Interviewer: What surface does the binder cover? The target is a tetracycline repressor-like C-terminal domain-containing protein: MDAREKIKTAYMDYVLTNNEQPKSVYAFTKSLKLKEEDFYKHFNSFDAIEGSFWKDLFNEIALKVKSQEVYPDYSARERILSYFFTLTEEMKSTRSFITYSIKHAGKGFSTPKILVKAKLSFEEFISEVLHEGIDKSEIIDRKFISDKYKNALWLQLAFIINFWINDDSENFEKTDEAIEKGINVTLDLMSRGPIDNLLEYGKFLVQQGKGKVKFTF

The starting design is a helical minibinder: SKVDEFKDIVKELIEQGNPLVIQLFASYLEIALAVKEVDGDDDEELKEALKKLIKKMKKFLKEKS

This is the structural model for those sequences.
Amino acid sequence: MDAREKIKTAYMDYVLTNNEQPKSVYAFTKSLKLKEEDFYKHFNSFDAIEGSFWKDLFNEIALKVKSQEVYPDYSARERILSYFFTLTEEMKSTRSFITYSIKHAGKGFSTPKILVKAKLSFEEFISEVLHEGIDKSEIIDRKFISDKYKNALWLQLAFIINFWINDDSENFEKTDEAIEKGINVTLDLMSRGPIDNLLEYGKFLVQQGKGKVKFTF
Amino acid sequence: SKVDEFKDIVKELIEQGNPLVIQLFASYLEIALAVKEVDGDDDEELKEALKKLIKKMKKFLKEKS
């Protein structure tokens, strides 16, 4: 295991054991019998480790989705759904760390620092989907709205990650429903779909807020 | 009416106070409004209501921060 992976693995173990970051890089590296210099060769901070985790996860999702034999035949809707479903499936293997990371991501209305690079990876994937969807006449090309689509889909992804963390339903059925409803309304707005699905989505969001769903950021 | 339904949804979401959910729904209202303006939709009452609701949601988010 190279030093970078050793540091990442030990950091993840530490935060899951202690429910907080190490007190200092010096103490953390000393416990691993590493020099502080060796840490800084790979990461500028503990938050940078978490940022690397999220970036690598989103890059892996994009690659896995695009590597499917059927992917060239997917509609824009199917490509976005495939990304969201693949993300929730891959998150299962690291559920404890994902829960920790999101709950400690900070409070505010801007993208958490640890998600900035992952957001860029996601937006690159979405840009490719939008471009092809326009080429296939699946998405109406409305100049100067593309950034709004990407922002809405990013907020949708952030919502789904938080929803998934709190989903206690059998086989994550509630998360699957939330993904379907959110992506359907997005694609309706990108085409000539009726505004009625936006009303239904709004009612769904209201109903979810009455339950046990908690959102960190 | 659709205007009344949107008003009720926005009222309930603000009462619940979850910033991420409010940001999400506001972003969809922004898209809906932008699409209607680009497509030349003639429902001026709905477009004006959407503008007011978006402003209300953004004001809540700014005050909450």
């Amino acid at each position: 295991m190279d030093a970078r992976e050793k540091i990442k693995t030990a950091y993840m173990d530490y935060v899951l054991t202690n429910n907080e970051q190490p007190k200092s890089v010096y103490a953390f590296t000393k416990s691993l019998k590493l020099k502080e210099e060796d840490f800084y060769k790979h990461f500028n901070s503990f938050d940078a480790i978490e940022g690397s985790f999220w970036k690598d996860l989103f890059n892996e999702i994009a690659l896995k989705v695009k590597s499917q034999e059927v992917y060239p035949d997917y509609s824009a809707r199917e490509r976005i759904l495939s990304y969201f479903f693949t993300l929730t499936e891959e998150m299962k293997s690291t559920r404890s760390f994902i829960t920790y990371s999101i709950k400690h991501a900070g409070k505010g209305f801007s993208t958490p620092k640890i998600l900035v690079k992952a957001k860029l990876s996601f937006e690159e994937f979405i840009s490719e989907v939008l471009h092809e969807g326009i080429d296939k006449s699946e998405i109406i090309d409305r100049k100067f709205i593309s950034d709004k689509y990407k922002n809405a889909l990013w907020l949708q992804l952030a919502f789904i990650i938080n929803f998934w963390i709190n989903d206690d339903s059998e086989n994550f059925e509630k998360t699957d429903e939330a993904i379907e409803k959110g992506i359907n309304v997005t694609l309706d707005l990108m085409s000539r779909g009726p505004i009625d699905n936006l009303l239904e989505y709004g009612k769904f969001l209201v109903q979810q807020g009455k339950g046990k769903v908690k959102f960190t950021f | 009416s659709k205007v009344d339904e949107f008003k009720d949804i926005v009222k309930e979401l603000i009462e619940q106070g979850n910033p991420l959910v409010i940001q999400l729904f506001a972003s969809y209202l922004e898209i809906a409004l932008a699409v209607k303006e680009v497509d030349g939709d003639d429902d001026e009452e709905l477009k004006e209501a959407l503008k007011k609701l978006i402003k209300k949601m953004k004001k809540f988010l700014k005050e909450k921060s």

Designer: Its first two helices cover a largely hydrophobic face of the target's helices and neighboring loops, bordered by charged residues. All structures and binding effects here are computed, with none tested experimentally.

Interviewer: We name binder residues as the ones mutated and target residues as their partners, comparing each round with the best design so far. What does V38->D do? This helix 2 valine rests against R142.

Designer: Predicted affinity is higher, and the mutation stays. Aspartate forms a salt bridge with R142, probably suiting that positive charge better than a hydrocarbon does.

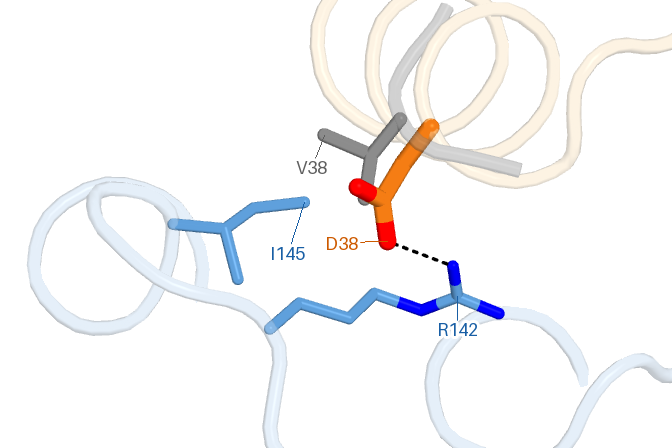
V38->D beside R142 and I145, with the old side chain gray, the new one orange and target residues blue. In every panel, a dashed line is a polar contact in that particular model; the text counts only contacts that most of the models share.

Interviewer: And Y28->L, in the same helix? Tyrosine contacts A152, V185, T186, L189, L198 and Y201, and hydrogen-bonds to Q156, T186 and the G182 backbone.

Designer: Computed binding goes up, so leucine is kept. It gives up the hydrogen bonds but still meets T186, L189, L198 and Y201. This largely nonpolar pocket may accommodate it more easily than a bulky ring with a hydroxyl.

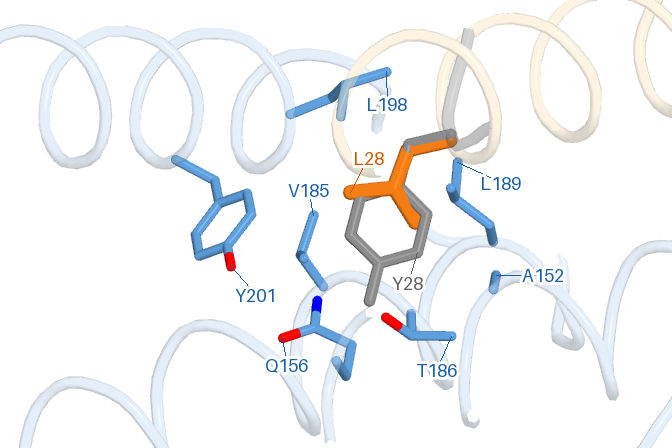
Y28->L among Q156, T186, L189, L198 and Y201.

Interviewer: What about K36->M, where the helix 2 lysine lies against I195?

Designer: Predicted affinity is about the same, and lysine remains. Methionine only grazes I195, suggesting that this contact contributes little.

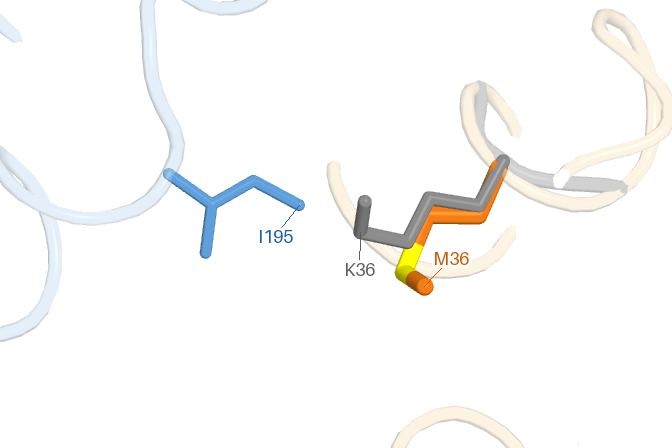
K36->M near I195.

Interviewer: Q23->G removes a helix 2 side chain touching F109 and L155. What follows?

Designer: Computed binding holds steady; glutamine stays. Glycine hardly reaches either partner, and binder S65 loses F109, so these contacts seem dispensable.

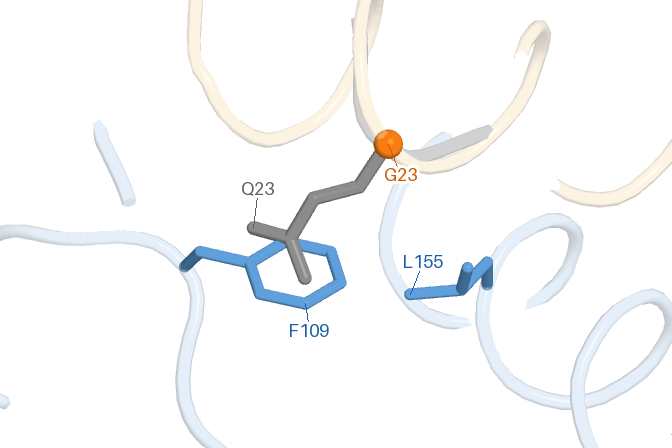
Q23->G near F109 and L155.

Interviewer: In helix 1, Q16 touches G209 and hydrogen-bonds to the V206 backbone. How does Q16->A fare?

Designer: Predicted affinity hardly moves, and alanine is set aside. It makes no lasting target contact, so that hydrogen bond apparently adds little.

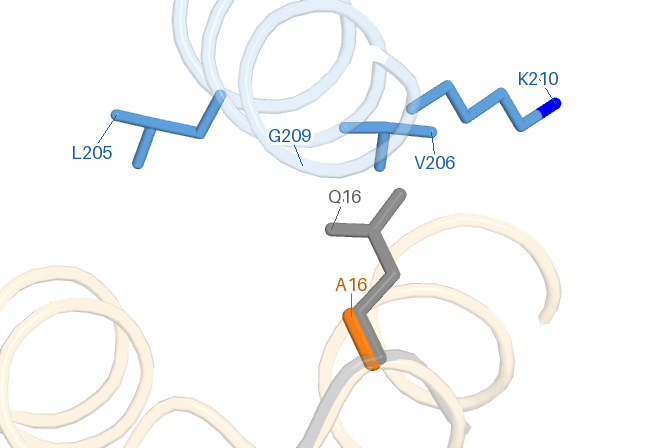
Q16->A near V206 and G209.

Interviewer: Helix 2's A32 just brushes L189, I195 and L198. What about A32->Y?

Designer: Computed binding is essentially unchanged, so alanine stays. Tyrosine settles against those same residues; the contacts don't explain why that brings no gain.

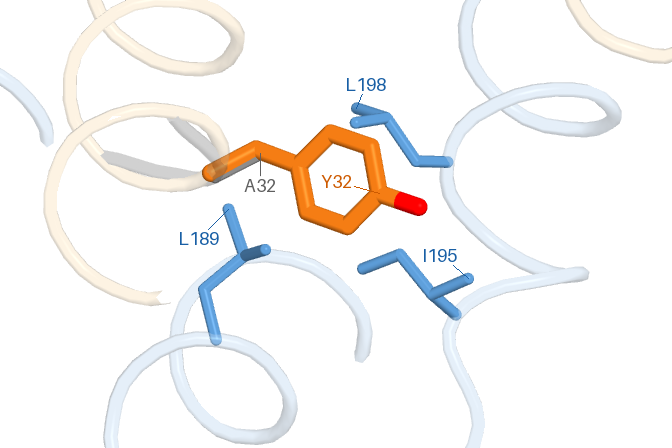
A32->Y beside L189, I195 and L198.

Interviewer: And E5->Q? The helix 1 glutamate touches L199 and forms a salt bridge with K203.

Designer: Predicted affinity is similar, and glutamate remains. Glutamine keeps L199 and hydrogen-bonds to K203, which may substitute adequately for the charge pair.

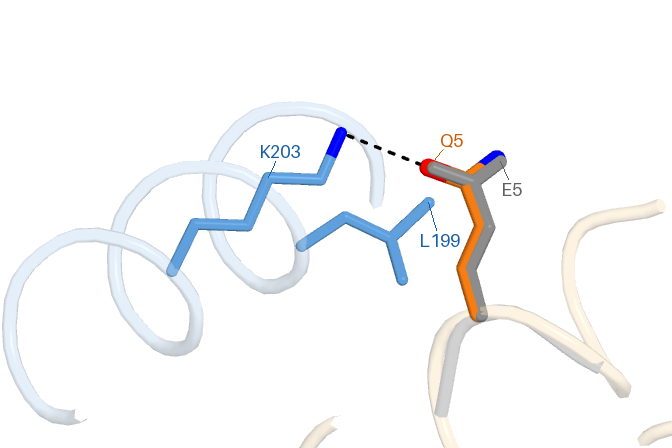
E5->Q beside L199 and K203.

Interviewer: What does L28->V do, given leucine's contacts with T186, L189, L198 and Y201?

Designer: It is predicted to impair binding and is dropped. Valine reaches only L198, and binder L24 loses Y201. The shorter side chain probably underfills the pocket.

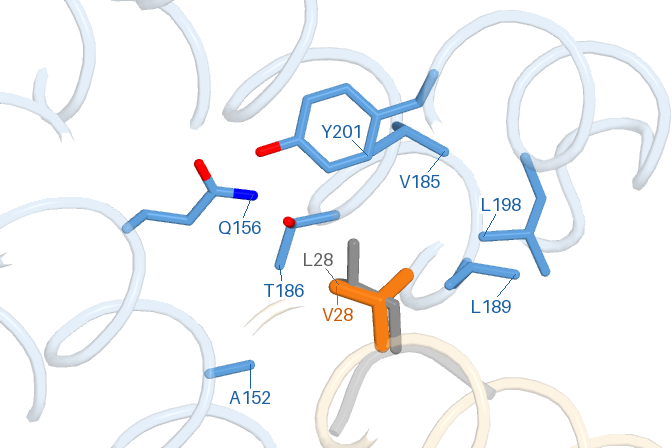
L28->V among T186, L189, L198 and Y201.

Interviewer: Next come F6->L and S27->A together. Helix 1's phenylalanine touches I195, L198 and L199; helix 2's serine touches A152.

Designer: The pair is predicted to improve binding, and both carry forward. Leucine retains only L199, and alanine still meets A152. Binder A34 gains K148, while V35 gains F144 and R192. Smaller side chains might let the helices settle better, and alanine favors helices, but neither mutation can be credited alone.

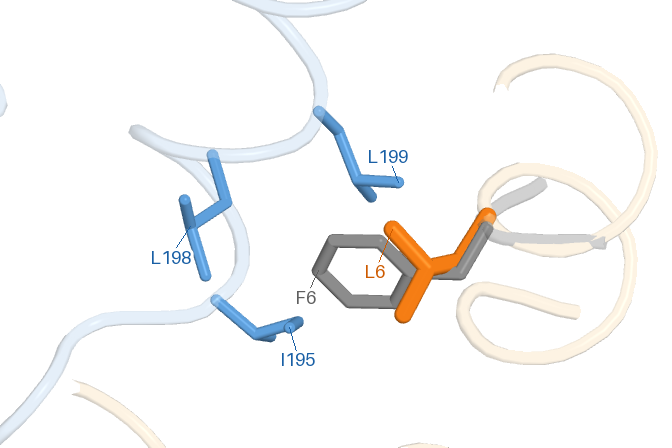
F6->L near I195, L198 and L199.

Interviewer: How about L28->A, again replacing the leucine against T186, L189, L198 and Y201?

Designer: Computed binding goes down; leucine stays. Alanine scarcely reaches L189 and L198, likely leaving a cavity, and binder A34, V35 and D38 lose F144.

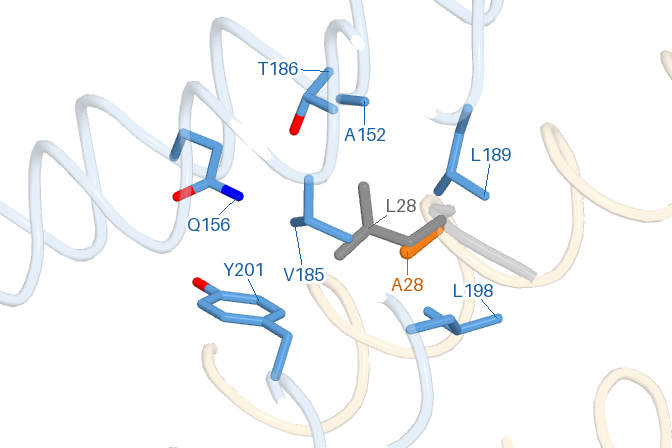
L28->A among T186, L189, L198 and Y201.

Interviewer: V35, in helix 2, sits against R142, F144 and R192. What happens with V35->P?

Designer: Predicted affinity is lower, so valine remains. Proline's backbone hydrogen-bonds to R142, but valine's packing disappears, as does binder D38's salt bridge. Lacking an amide hydrogen, proline may distort this stretch of helix.

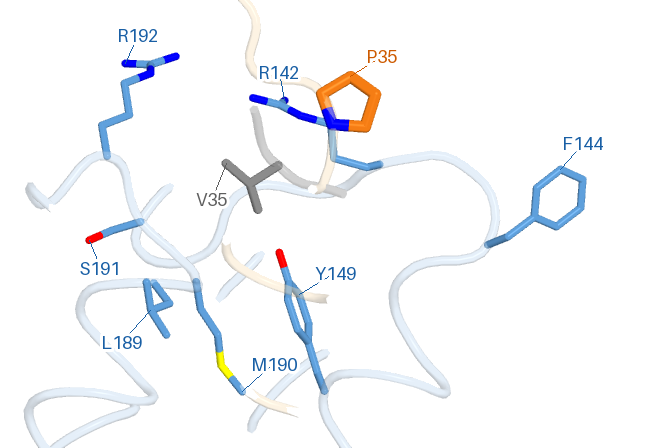
V35->P near R142, F144 and R192.

Interviewer: And L28->Q with L29->Y? L28 contacts T186, L189, L198 and Y201, while its neighbor touches L198.

Designer: Together they are predicted to impair binding, and neither is kept. Glutamine meets V185 and L198, tyrosine keeps L198, and binder L24 loses Y201. Burying a polar amide could be costly, though tyrosine may also be responsible.

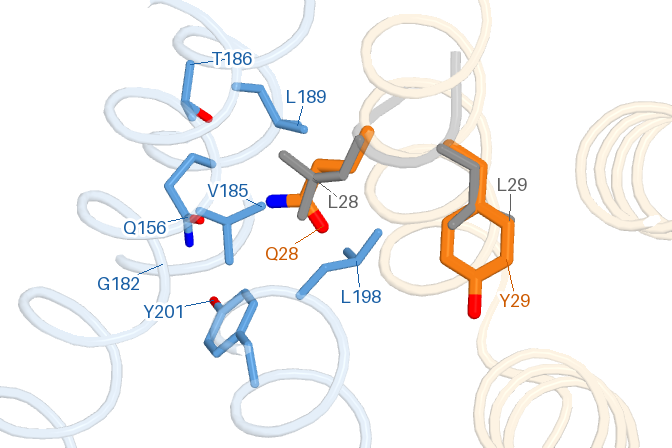
L28->Q and L29->Y near V185, L189, L198 and Y201.

Interviewer: In the best design so far, K36 hydrogen-bonds to the G193 backbone. What does K36->N do?

Designer: Computed binding goes down, leaving lysine in place. Asparagine has no stable target contact and is probably too short to reach that loop. Methionine's neutral result came earlier, when lysine lacked this bond.

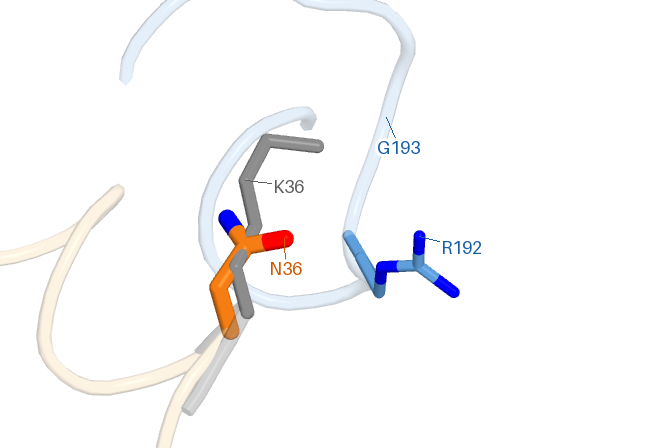
K36->N near R192 and G193.

Interviewer: What about L24->F? This helix 2 leucine nestles among L155, Q156, F159 and Y201.

Designer: Predicted affinity is lower, and leucine is retained. Phenylalanine has the same partners, but binder F25 loses L205 and L28 loses T186. The larger ring may push its neighbors out of position.

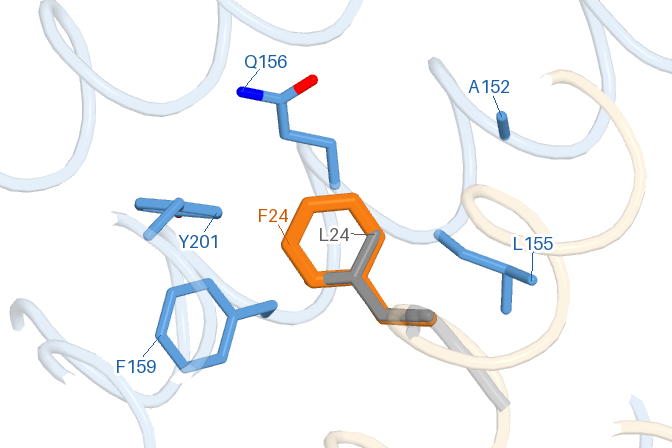
L24->F among L155, Q156, F159 and Y201.

Interviewer: And K36->R, replacing the lysine bonded to the G193 backbone?

Designer: Computed binding goes up, and arginine joins the best design so far. It preserves that bond and also lies against R192, perhaps helped by its long reach and flat guanidinium group. Binder E12 and E30 gain salt bridges with K210 and K148, respectively, which may contribute.

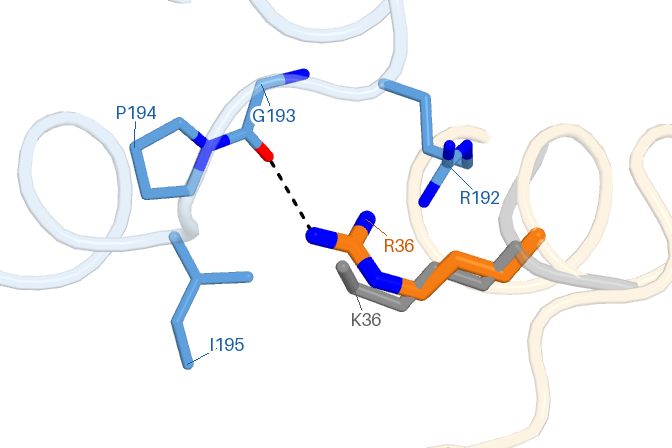
K36->R beside R192 and G193.

Interviewer: E12, in helix 1, touches V206 and pairs with K210. How does E12->D fare?

Designer: There is no appreciable change in predicted affinity, so glutamate stays. The shorter aspartate keeps V206 but loses the salt bridge, which therefore seems to matter little.

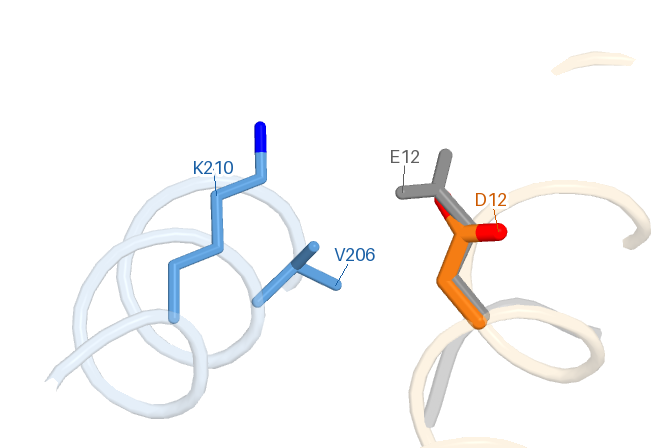
E12->D near V206 and K210.

Interviewer: What about A34->L with R36->Y, both in helix 2? Alanine touches K148; arginine lies against R192 and bonds to the G193 backbone.

Designer: Predicted affinity is much lower, and both are discarded. Leucine keeps K148. Tyrosine hydrogen-bonds to the G193 and I195 backbones but loses R192, while the binder's D39 and E12 lose salt bridges with R192 and K210. Disruption around R192 is plausible, but the mutations' effects can't be separated.

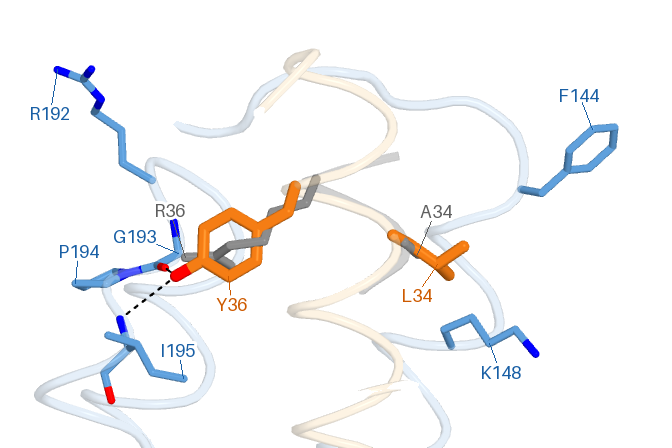
R36->Y and A34->L near K148, R192, G193 and I195.

Interviewer: And R36->L alone, replacing that same partner of R192 and G193?

Designer: Computed binding goes down sharply, so arginine remains. Leucine holds no steady target contact; binder V35 loses M190, and D39 loses its packing against R192. Leucine lacks both the reach and the hydrogen-bond donors that seem to secure this loop.

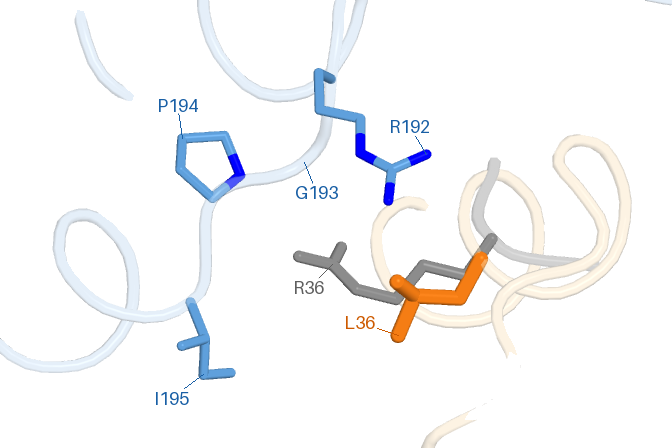
R36->L near R192 and G193.

Interviewer: Which design is best overall?

Designer: The one combining V38->D, Y28->L, F6->L, S27->A and K36->R. Its predicted affinity is much higher than the starting design's, and its interface is confidently modeled.

Its sequence is: SKVDELKDIVKELIEQGNPLVIQLFAALLEIALAVREDDGDDDEELKEALKKLIKKMKKFLKEKS

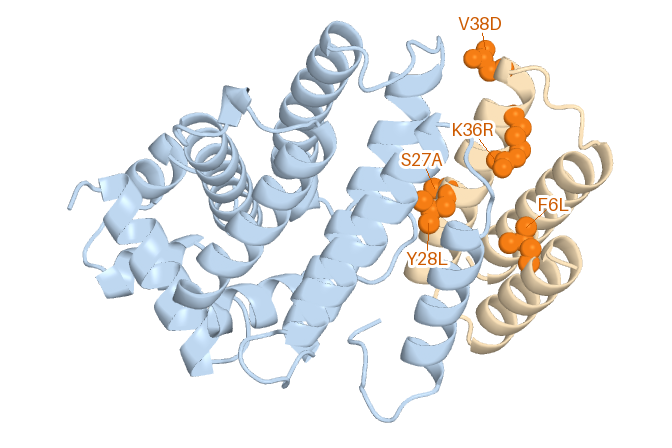
The final complex, with the target pale blue, the binder pale orange and side chains differing from the start as orange spheres.

Interviewer: So what does this target want from a binder?

Designer: The predictions favor a well-fitted hydrophobic center. Among the residues tried, leucine suits binder position 28, against the target's L189, L198 and Y201, and position 24, against L155 and F159. Binder I9, L13, L20, V21, F25 and I31 extend that surface, though their roles are untested. L6 and A27 are favored as a pair.

At the target's arginine-bearing loops, the predictions favor aspartate at binder position 38 for R142, valine at 35, and arginine at 36 to reach R192 and the G193 backbone. Binder positions 5, 12, 16, 23 and 32 tolerate the substitutions tried.

The predictions argue against small side chains or tyrosine at 28, phenylalanine at 24, proline at 35, and asparagine or leucine at 36.